Side-chain swaps in a nanobody against a plasmid stabilization protein

The target, a plasmid stabilization protein from Pseudomonadota: MPARKKRLEWSKTALAELAEGMVFYAERNPDAARRMLQEINKAALSLIAPTLPASGRPGRVPGTRELVLGRRTPYTIIFQAQPDGVTVVVLSVMHHAREYP

The starting nanobody: DVQLVESGGGLVQAGGSLRLSCAASGFTSGVSLDYWGRQAPGKGREWVSGIVSSTGSTAYASSVKGRFTISRDNAKNTLYLQMNNLKPEDTALYYCARFELGSGDGFPDYWGQGTQVTVSS

Here is the predicted structure of the unmutated complex.
């Protein structure tokens, strides 16, 4: 069966967290901030890849999933598949040092 | 084609002011993280200031806080840097950059070519 094309959406919370985090890193190392933003973007897009999409692990909040990035990009993408079967929403982008939930 | 073009650089005496502009063309609308960086001769790049297009939230490097003000005119798709009380150590090539956020096609980054600011003592 052909897979339906998936769509990635970002919550306002996730965008604010991402922007705040990148401003924080840019004060110290703008190249690192740019790299981290690009890696977070690539990881998020992998959630909707037409082949071999990333699925992450079950999230700490029921109904969510987590895609954990590596040591160089210490963030976790918290996401949820929507009931329409085609939309994945990034709910939060959480720095590993931050308390969660 | 997506382009960022800086203007407003020049030669100014210490204590003076300049306003830099960064006009964007060819961009798709969305939440963006816009910023100014600078590079002095023989030194690495230094982040100066950033602004989130949707909220207007700003941040500044400690070396410029209280002297520089970043702003954005969303209708003109133009980023500004008001630089006051300029010092010789502010001498650098100033460039603007942008990450487009939340577009669904990724977070492409864009860079301008830069505008020179030279502060004489």
């Amino acid at each position: 069966m052909p897979a339906r094309k998936k769509r990635l959406e970002w919550s306002k919370t996730a965008l604010a967290e991402l922007a705040e985090g990148m401003v924080f890193y840019a004060e110290r190392n703008p190249d690192a901030a740019r790299r981290m933003l690009q890696e977070i973007n690539k990881a998020a897009l992998s959630l909707i890849a037409p082949t071999l999409p990333a699925s992450g692990r079950p999230g700490r909040v029921p109904g969510t999933r987590e895609l954990v990035l590596g040591r160089r990009t210490p963030y976790t993408i918290i996401f949820q598949a929507q009931p329409d079967g085609v939309t994945v929403v990034v709910l939060s982008v959480m720095h590993h040092a931050r308390e969660y939930p | 084609d997506v382009q960022l073009v800086e203007s407003g650089g020049g030669l100014v005496q210490a204590g003076g002011s300049l306003r830099l502009s960064c006009a964007a063309s060819g961009f798709t609308s969305g939440v963006s993280l816009d910023y100014w960086g600078r590079q002095a001769p023989g030194k690495g790049r230094e982040w100066v200031s950033g602004i989130v297009s949707s909220t207007g939230s700003t941040a500044y490097a400690s070396s410029v806080k209280g002297r520089f003000t970043i702003s954005r005119d969303n209708a003109k798709n133009t980023l500004y840097l008001q630089m006051n009380n300029l010092k010789p150590e502010d001498t650098a090539l100033y460039y603007c950059a942008r990450f487009e956020l939340g577009s669904g096609d990724g977070f492409p980054d864009y860079w301008g070519q830069g505008t020179q600011v030279t502060v004489s003592s």

The site is largely helical. The binder's CDR1 and CDR2 loops and nearby framework meet the target between Leu15 and Glu27, while CDR3 lies against target Arg34, Leu37 and Asn41. Numbering is sequential along each chain and follows no antibody scheme.

Every structure and binding effect described here is computed rather than measured. Each trial is built on and compared with the baseline, the best design up to that point.

Problem 1. Would dropping Leu33Glu from the panel mean missing a better binder?

Solution. No, predicted binding declines steeply. Leu33 in CDR1 only grazes target Ala19 and Met22, yet with glutamate the binder cannot be placed reliably. A charge beside these nonpolar residues is probably costly.

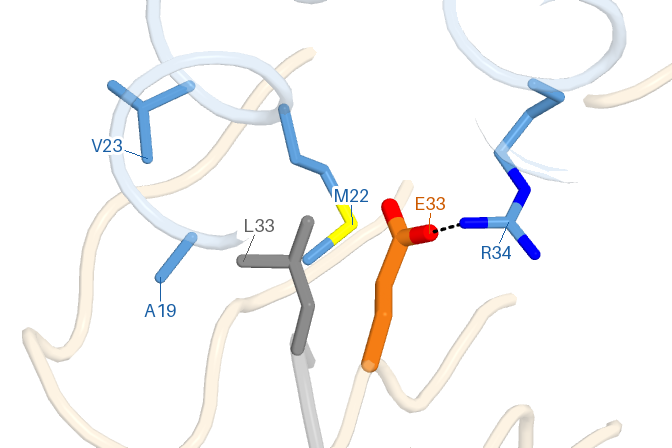
Leu33Glu near target Ala19, Met22, Val23 and Arg34, with the old side chain gray, the new one orange and target residues blue. The close-ups each come from a single predicted structure, whose polar contacts are dashed; the discussion ignores those that don't recur across predictions.

Problem 2. Is Gly106Ile/Phe107Thr worse at binding than the baseline?

Solution. No, it is predicted to be about equivalent, and the baseline stays. In CDR3, Phe107 rests against target Leu37 and Asn41, and Gly106 brushes Asn41 and Leu45. Neither replacement keeps a stable contact, so the contacts do not explain the even result.

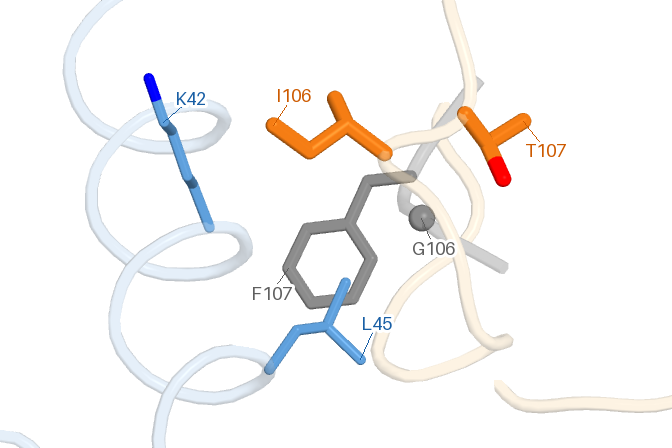
Gly106Ile/Phe107Thr near target Lys42 and Leu45, with the old binder overlaid on the new pose.

Problem 3. Is it true that Gly104Thr/Phe107Pro would leave binding unaffected?

Solution. Yes, predicted binding is essentially unchanged, and neither swap is kept. CDR3 position 104 skims target Leu45 either way. Proline gives up the contacts of Phe107, while binder Trp47 gains target Met22 and binder Phe99 trades Arg34 for Asn41, which may compensate.

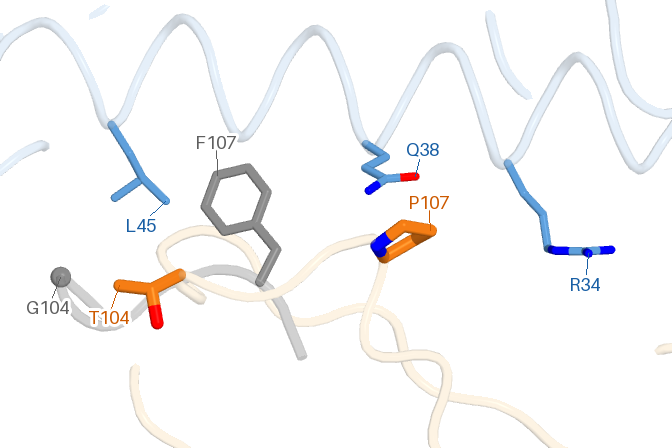
Gly104Thr/Phe107Pro near target Arg34, Gln38 and Leu45, with the old binder overlaid on the new pose.

Problem 4. How does binding shift, if at all, with Glu100Gln/Gly104Ser?

Solution. Predicted binding shifts upward, making this the baseline. CDR3 position 100 has no lasting contact before or after, and Ser104 adds only a light touch on target Leu8. The binder repositions, however: its Thr55 now lies against and hydrogen-bonds to target Glu20, and its Val52 replaces Trp47 on target Val23. Removing a charge or restricting the loop could be responsible.

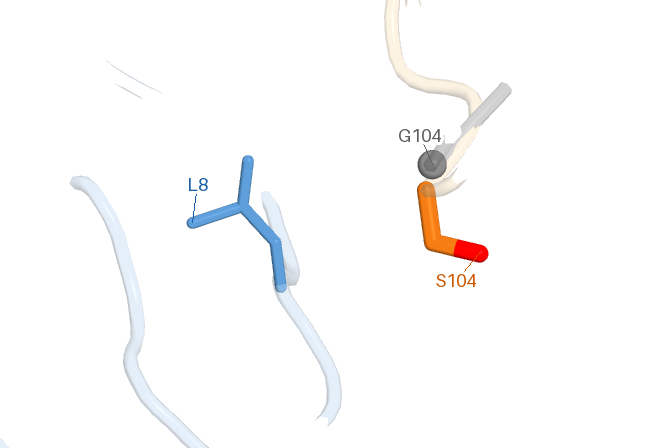
Gly104Ser beside target Leu8.

Problem 5. Should Val31Asp/Ser57Ala be considered a gain-of-binding variant?

Solution. No, it is predicted to lose binding. Val31 in CDR1 sits against target Leu15, which aspartate hardly reaches. In CDR2, alanine lacks the hydroxyl that bonds Ser57 to target Glu20, and binder Thr55 also leaves Glu20 as the pose moves. Either swap could account for the decline.

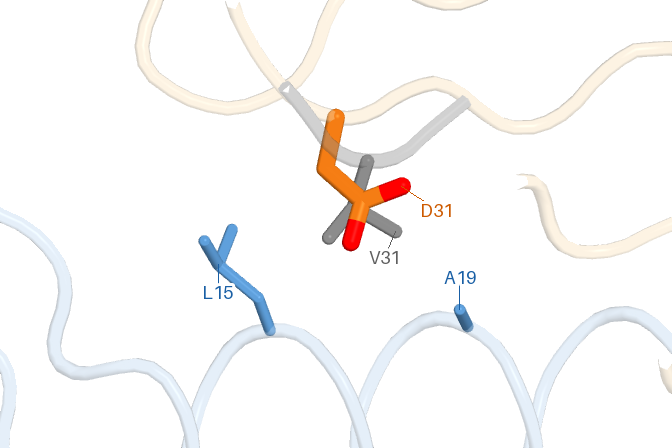
Val31Asp beside target Leu15 and Ala19.

Problem 6. True or false: Val31Arg/Phe107Gln would cost the binder some binding.

Solution. True, computed binding falls. Arg31 keeps target Leu15 and adds a salt bridge to Glu9. But in this baseline Phe107 lies among target Trp10, Leu18, Leu37 and Asn41, and glutamine holds none of them. The pose changes, and hydrogen bonds to target Arg34 and Glu20 disappear. These losses seem to outweigh the new charge pair.

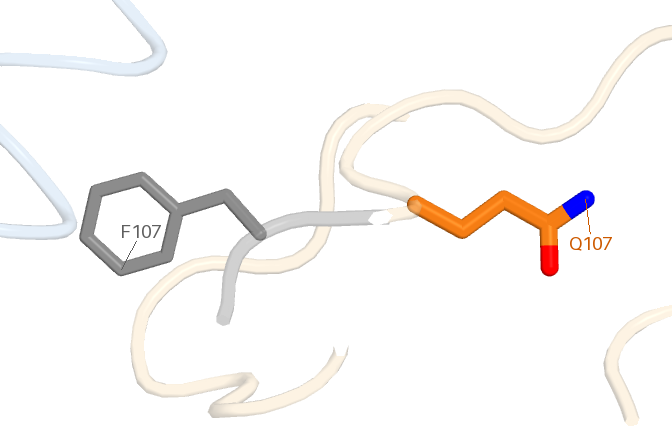
Phe107Gln, with the old binder overlaid on the new pose and no target residue near enough to draw.

Problem 7. Would leaving out Phe99Gln mean missing a better binder?

Solution. Yes, it is predicted to bind better and becomes the baseline. Phe99 in CDR3 leans on target Arg34 and Leu37. Glutamine keeps only Leu37, while binder Leu101 gains target Leu18. A slimmer, flexible side chain may let the loop settle more closely.

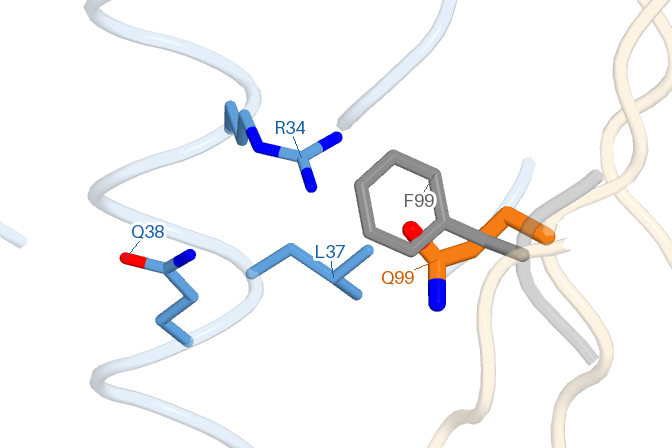
Phe99Gln beside target Arg34, Leu37 and Gln38.

Problem 8. Does Ser57Lys/Phe107Asn bind less well than the baseline?

Solution. Yes, its predicted binding is worse. Lys57 lies along target Glu20, but loses serine's hydrogen bond and forms no salt bridge. Asn107 retains target Asn41 while releasing Trp10, Leu18 and Leu37, a hydrophobic patch that a small amide probably covers poorly.

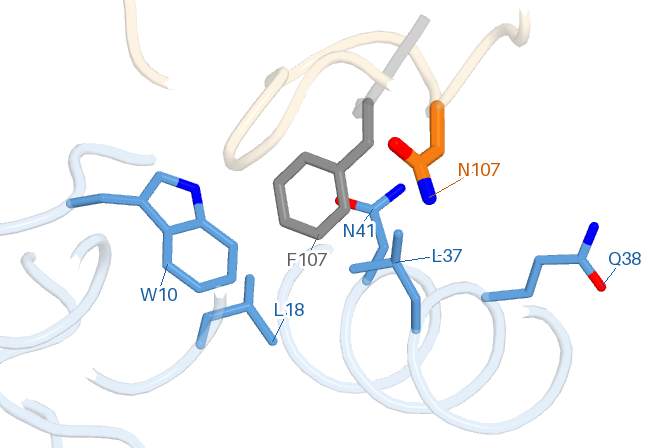
Phe107Asn among target Trp10, Leu18, Leu37, Gln38 and Asn41.

Problem 9. Would Phe107Tyr leave binding as it is?

Solution. No, binding is expected to drop. Tyrosine meets the same target residues as phenylalanine, so the contacts alone do not explain it. The added hydroxyl may be hard to accommodate in mostly nonpolar surroundings.

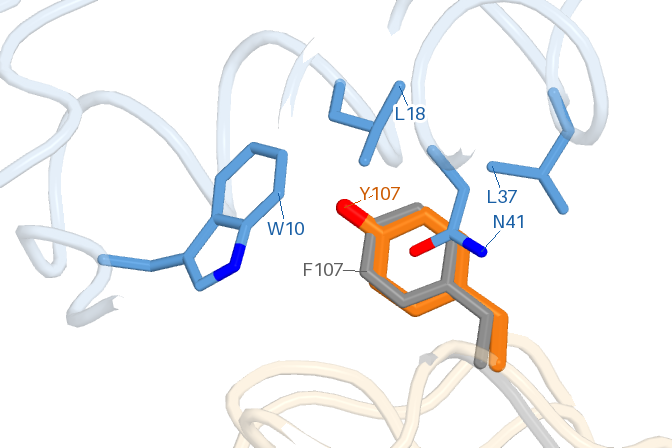
Phe107Tyr among target Trp10, Leu18, Leu37 and Asn41.

Problem 10. Which way, if any, does Val31Leu/Phe107Asp move binding?

Solution. Sharply downward, in the prediction. No dependable pose emerges, so the new contacts are unknown. Leucine preserves the hydrophobic character facing target Leu15, which makes a carboxylate in the Trp10, Leu18 and Leu37 patch the likelier cause, though this trial cannot separate them.

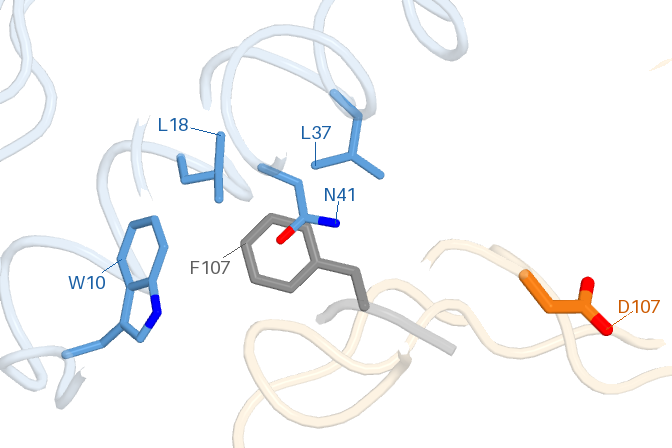
Phe107Asp overlaid on the earlier design's pose, among target Trp10, Leu18, Leu37 and Asn41.

Problem 11. Does Asp105Gly/Asp109Glu count as a gain-of-binding variant?

Solution. Yes, it gains predicted binding, and both CDR3 swaps enter the baseline. Asp105 has no stable contact, whereas Gly105 lightly touches target Leu8, Trp10 and Asn41. Binder Ser103 gains a backbone-to-backbone hydrogen bond with target Trp10, and Phe107 reaches target Leu15. Glu109 preserves the salt bridge to target Arg34. Glycine may let the loop approach the Trp10 strand, but neither swap is tested alone.

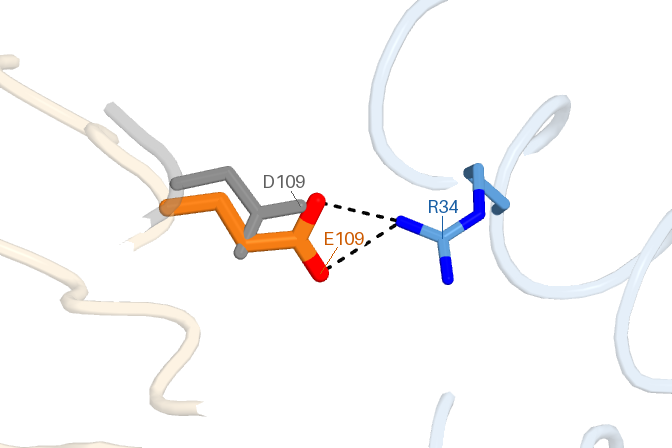
Asp109Glu beside target Arg34.

Problem 12. True or false: Ser54Ile/Phe107Tyr would weaken binding.

Solution. True, and the predicted loss is large. In CDR2, Ile54 turns a glancing contact with target Ala16 into packing. Tyr107 keeps target Trp10 and hydrogen-bonds to Asn41, but loses Leu15, Leu18 and Leu37. The polar bond appears a poor exchange for those leucines.

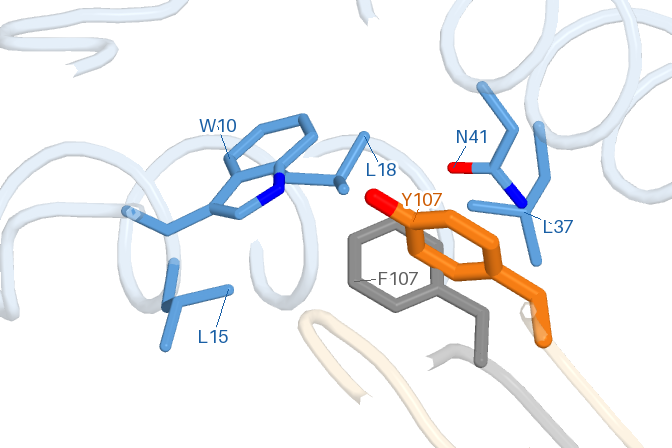
Phe107Tyr among target Trp10, Leu15, Leu18, Leu37 and Asn41.

Problem 13. Would dropping Thr58Ile/Gly105Ala mean overlooking a better binder?

Solution. No, modelled binding declines. Ile58 in CDR2 adds only a faint contact with target Val23. Ala105 loses glycine's light contacts, and the backbone bond from Ser103 to target Trp10 disappears, along with some packing on target Met22 and Glu27. Even a methyl group at 105 may disturb the loop.

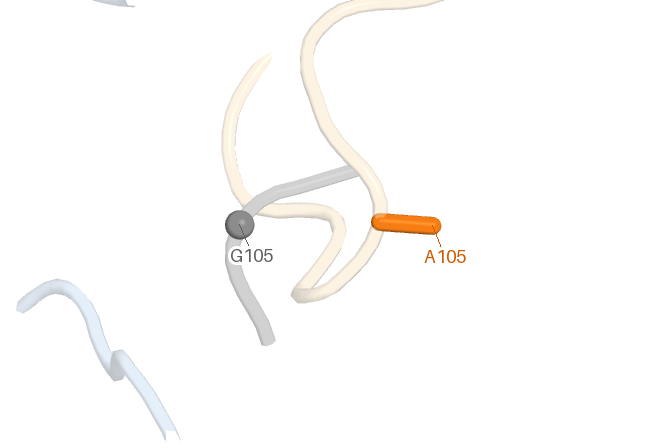
Gly105Ala, with the old binder overlaid on the new pose and no target residue near enough to draw.

Problem 14. Is Ser54Tyr/Gly105Leu a weaker binder than the baseline?

Solution. Yes, it is predicted to be weaker. Tyr54 covers target Lys12 and Ala16, more than serine reaches. Leu105 finds no steady partner, however, while Ser103 again loses its bond to target Trp10 and Phe107 leaves target Leu15. This suggests that the loop's fit depends on glycine.

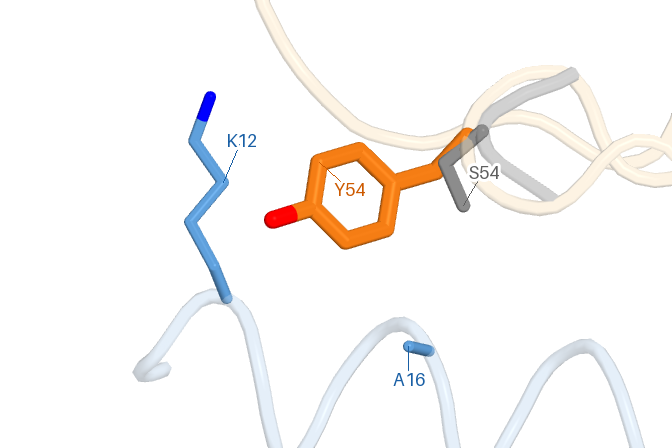
Ser54Tyr beside target Lys12 and Ala16.

Problem 15. Is it true that Gln99Phe/Phe107Pro makes no difference to binding?

Solution. No, predicted binding drops greatly. Phe99 adds target Arg34 and Gln38 to its Leu37 contact, but Pro107 keeps only target Asn41. Proline is tolerated in trial 3, perhaps because the ring it replaces there covers less of the target.

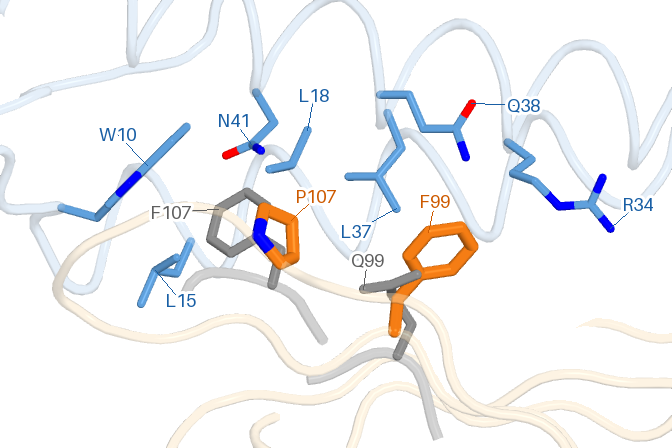
Gln99Phe/Phe107Pro among target Trp10, Leu15, Leu18, Arg34, Leu37, Gln38 and Asn41.

Problem 16. How, if at all, does binding respond to Ser103Asn?

Solution. Predicted binding hardly shifts, so serine stays. Asparagine keeps the main-chain bond with target Trp10 and adds a side-chain hydrogen bond to that residue's backbone. The addition may only repay the cost of taking the amide out of water.

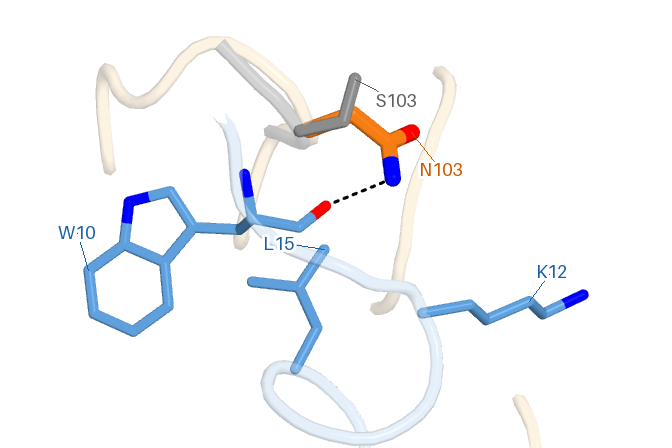
Ser103Asn beside target Trp10, Lys12 and Leu15.

Problem 17. Should Leu33Lys/Ser104Val be classed as a gain-of-binding variant?

Solution. No, it suffers a large predicted loss. Leu33 now nestles against target Met22 and Val23, and lysine retains only Val23. Val104 merely brushes target Leu8 and Trp10, while binder Leu101 loses target Leu18. Together with trial 1, this suggests that neither charge suits position 33, although valine may contribute.

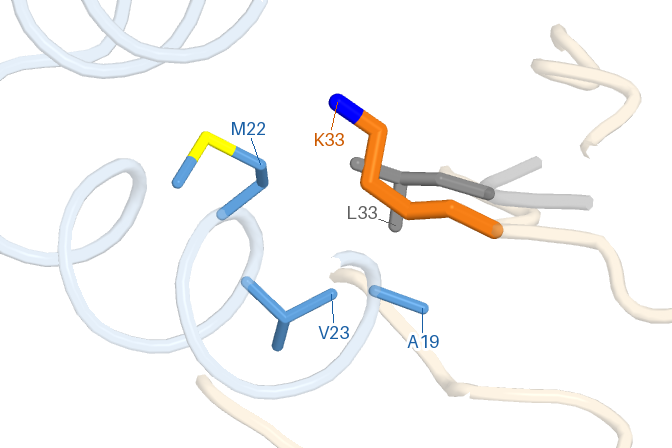
Leu33Lys beside target Ala19, Met22 and Val23.

Problem 18. True or false: Ser54Ile/Glu109Asp would give up some binding.

Solution. False, predicted binding is roughly retained, and the baseline stays. Ile54 gains packing against target Lys12 and Ala16, while target Arg34 loses both its salt bridge to position 109 and its hydrogen bond to binder Tyr35. The effects may cancel, or both may be small.

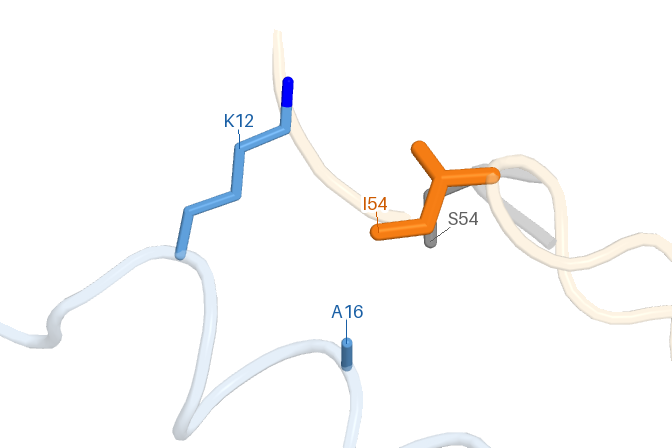
Ser54Ile beside target Lys12 and Ala16.

Problem 19. Would omitting Ser57Arg/Gly105Glu mean missing a better binder?

Solution. No, computed binding falls steeply. Arg57, like lysine, rests on target Glu20 without serine's hydrogen bond. Glu105 makes no lasting contact, and the links from Ser103 to target Trp10 and from Phe107 to target Leu15 vanish. Both positions seem to suit their smaller baseline residues.

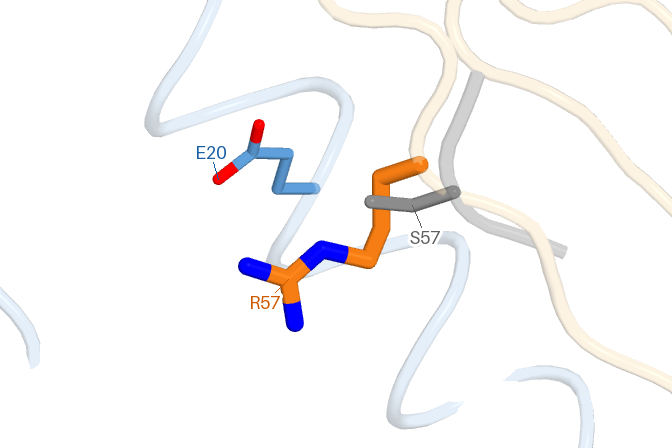
Ser57Arg beside target Glu20.

The best design overall comes from trial 11. It carries Phe99Gln/Glu100Gln/Gly104Ser/Asp105Gly/Asp109Glu, all in CDR3, and is predicted to bind far better than the start, with a confidently modelled interface.

Its sequence: DVQLVESGGGLVQAGGSLRLSCAASGFTSGVSLDYWGRQAPGKGREWVSGIVSSTGSTAYASSVKGRFTISRDNAKNTLYLQMNNLKPEDTALYYCARQQLGSSGGFPEYWGQGTQVTVSS

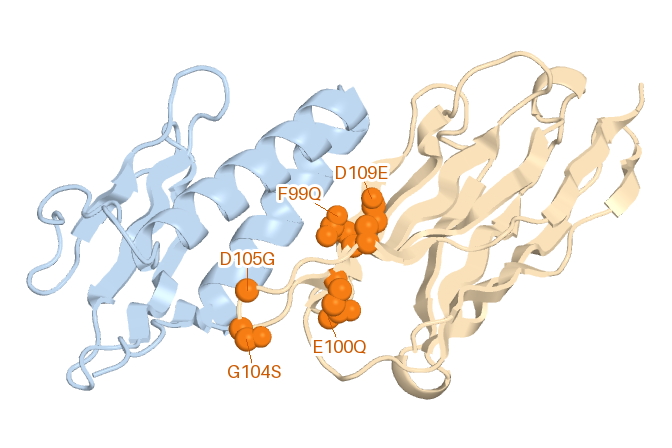
The final complex, with the target pale blue, the binder pale orange and side chains that differ from the start as orange spheres.

The predictions favor a hydrophobic center. Binder Phe107 covers target Trp10, Leu15, Leu18, Leu37 and Asn41, supported by binder Leu101. In CDR1, Val31 meets target Leu15, and Leu33 meets Met22 and Val23. Binder Trp47, Val52 and Ala59 extend the packing along that helix.

Around this center they favor glutamine over phenylalanine at 99, the Gln100 and Ser104 pair, and glycine at 105, which accompanies the backbone bond from Ser103 to target Trp10. Small hydroxyl side chains at 55 and 57 serve target Glu20. Binder Tyr60 and Lys65 engage target Glu27, and binder Tyr35 and Glu109 engage target Arg34, although the Arg34 links may be dispensable.

They disfavor a charge at 33 and, once the ring is seated against target Trp10 and Leu18, every tested replacement of Phe107, even tyrosine. Variants that replace Ser57 or Gly105 also fare worse, though always alongside another swap.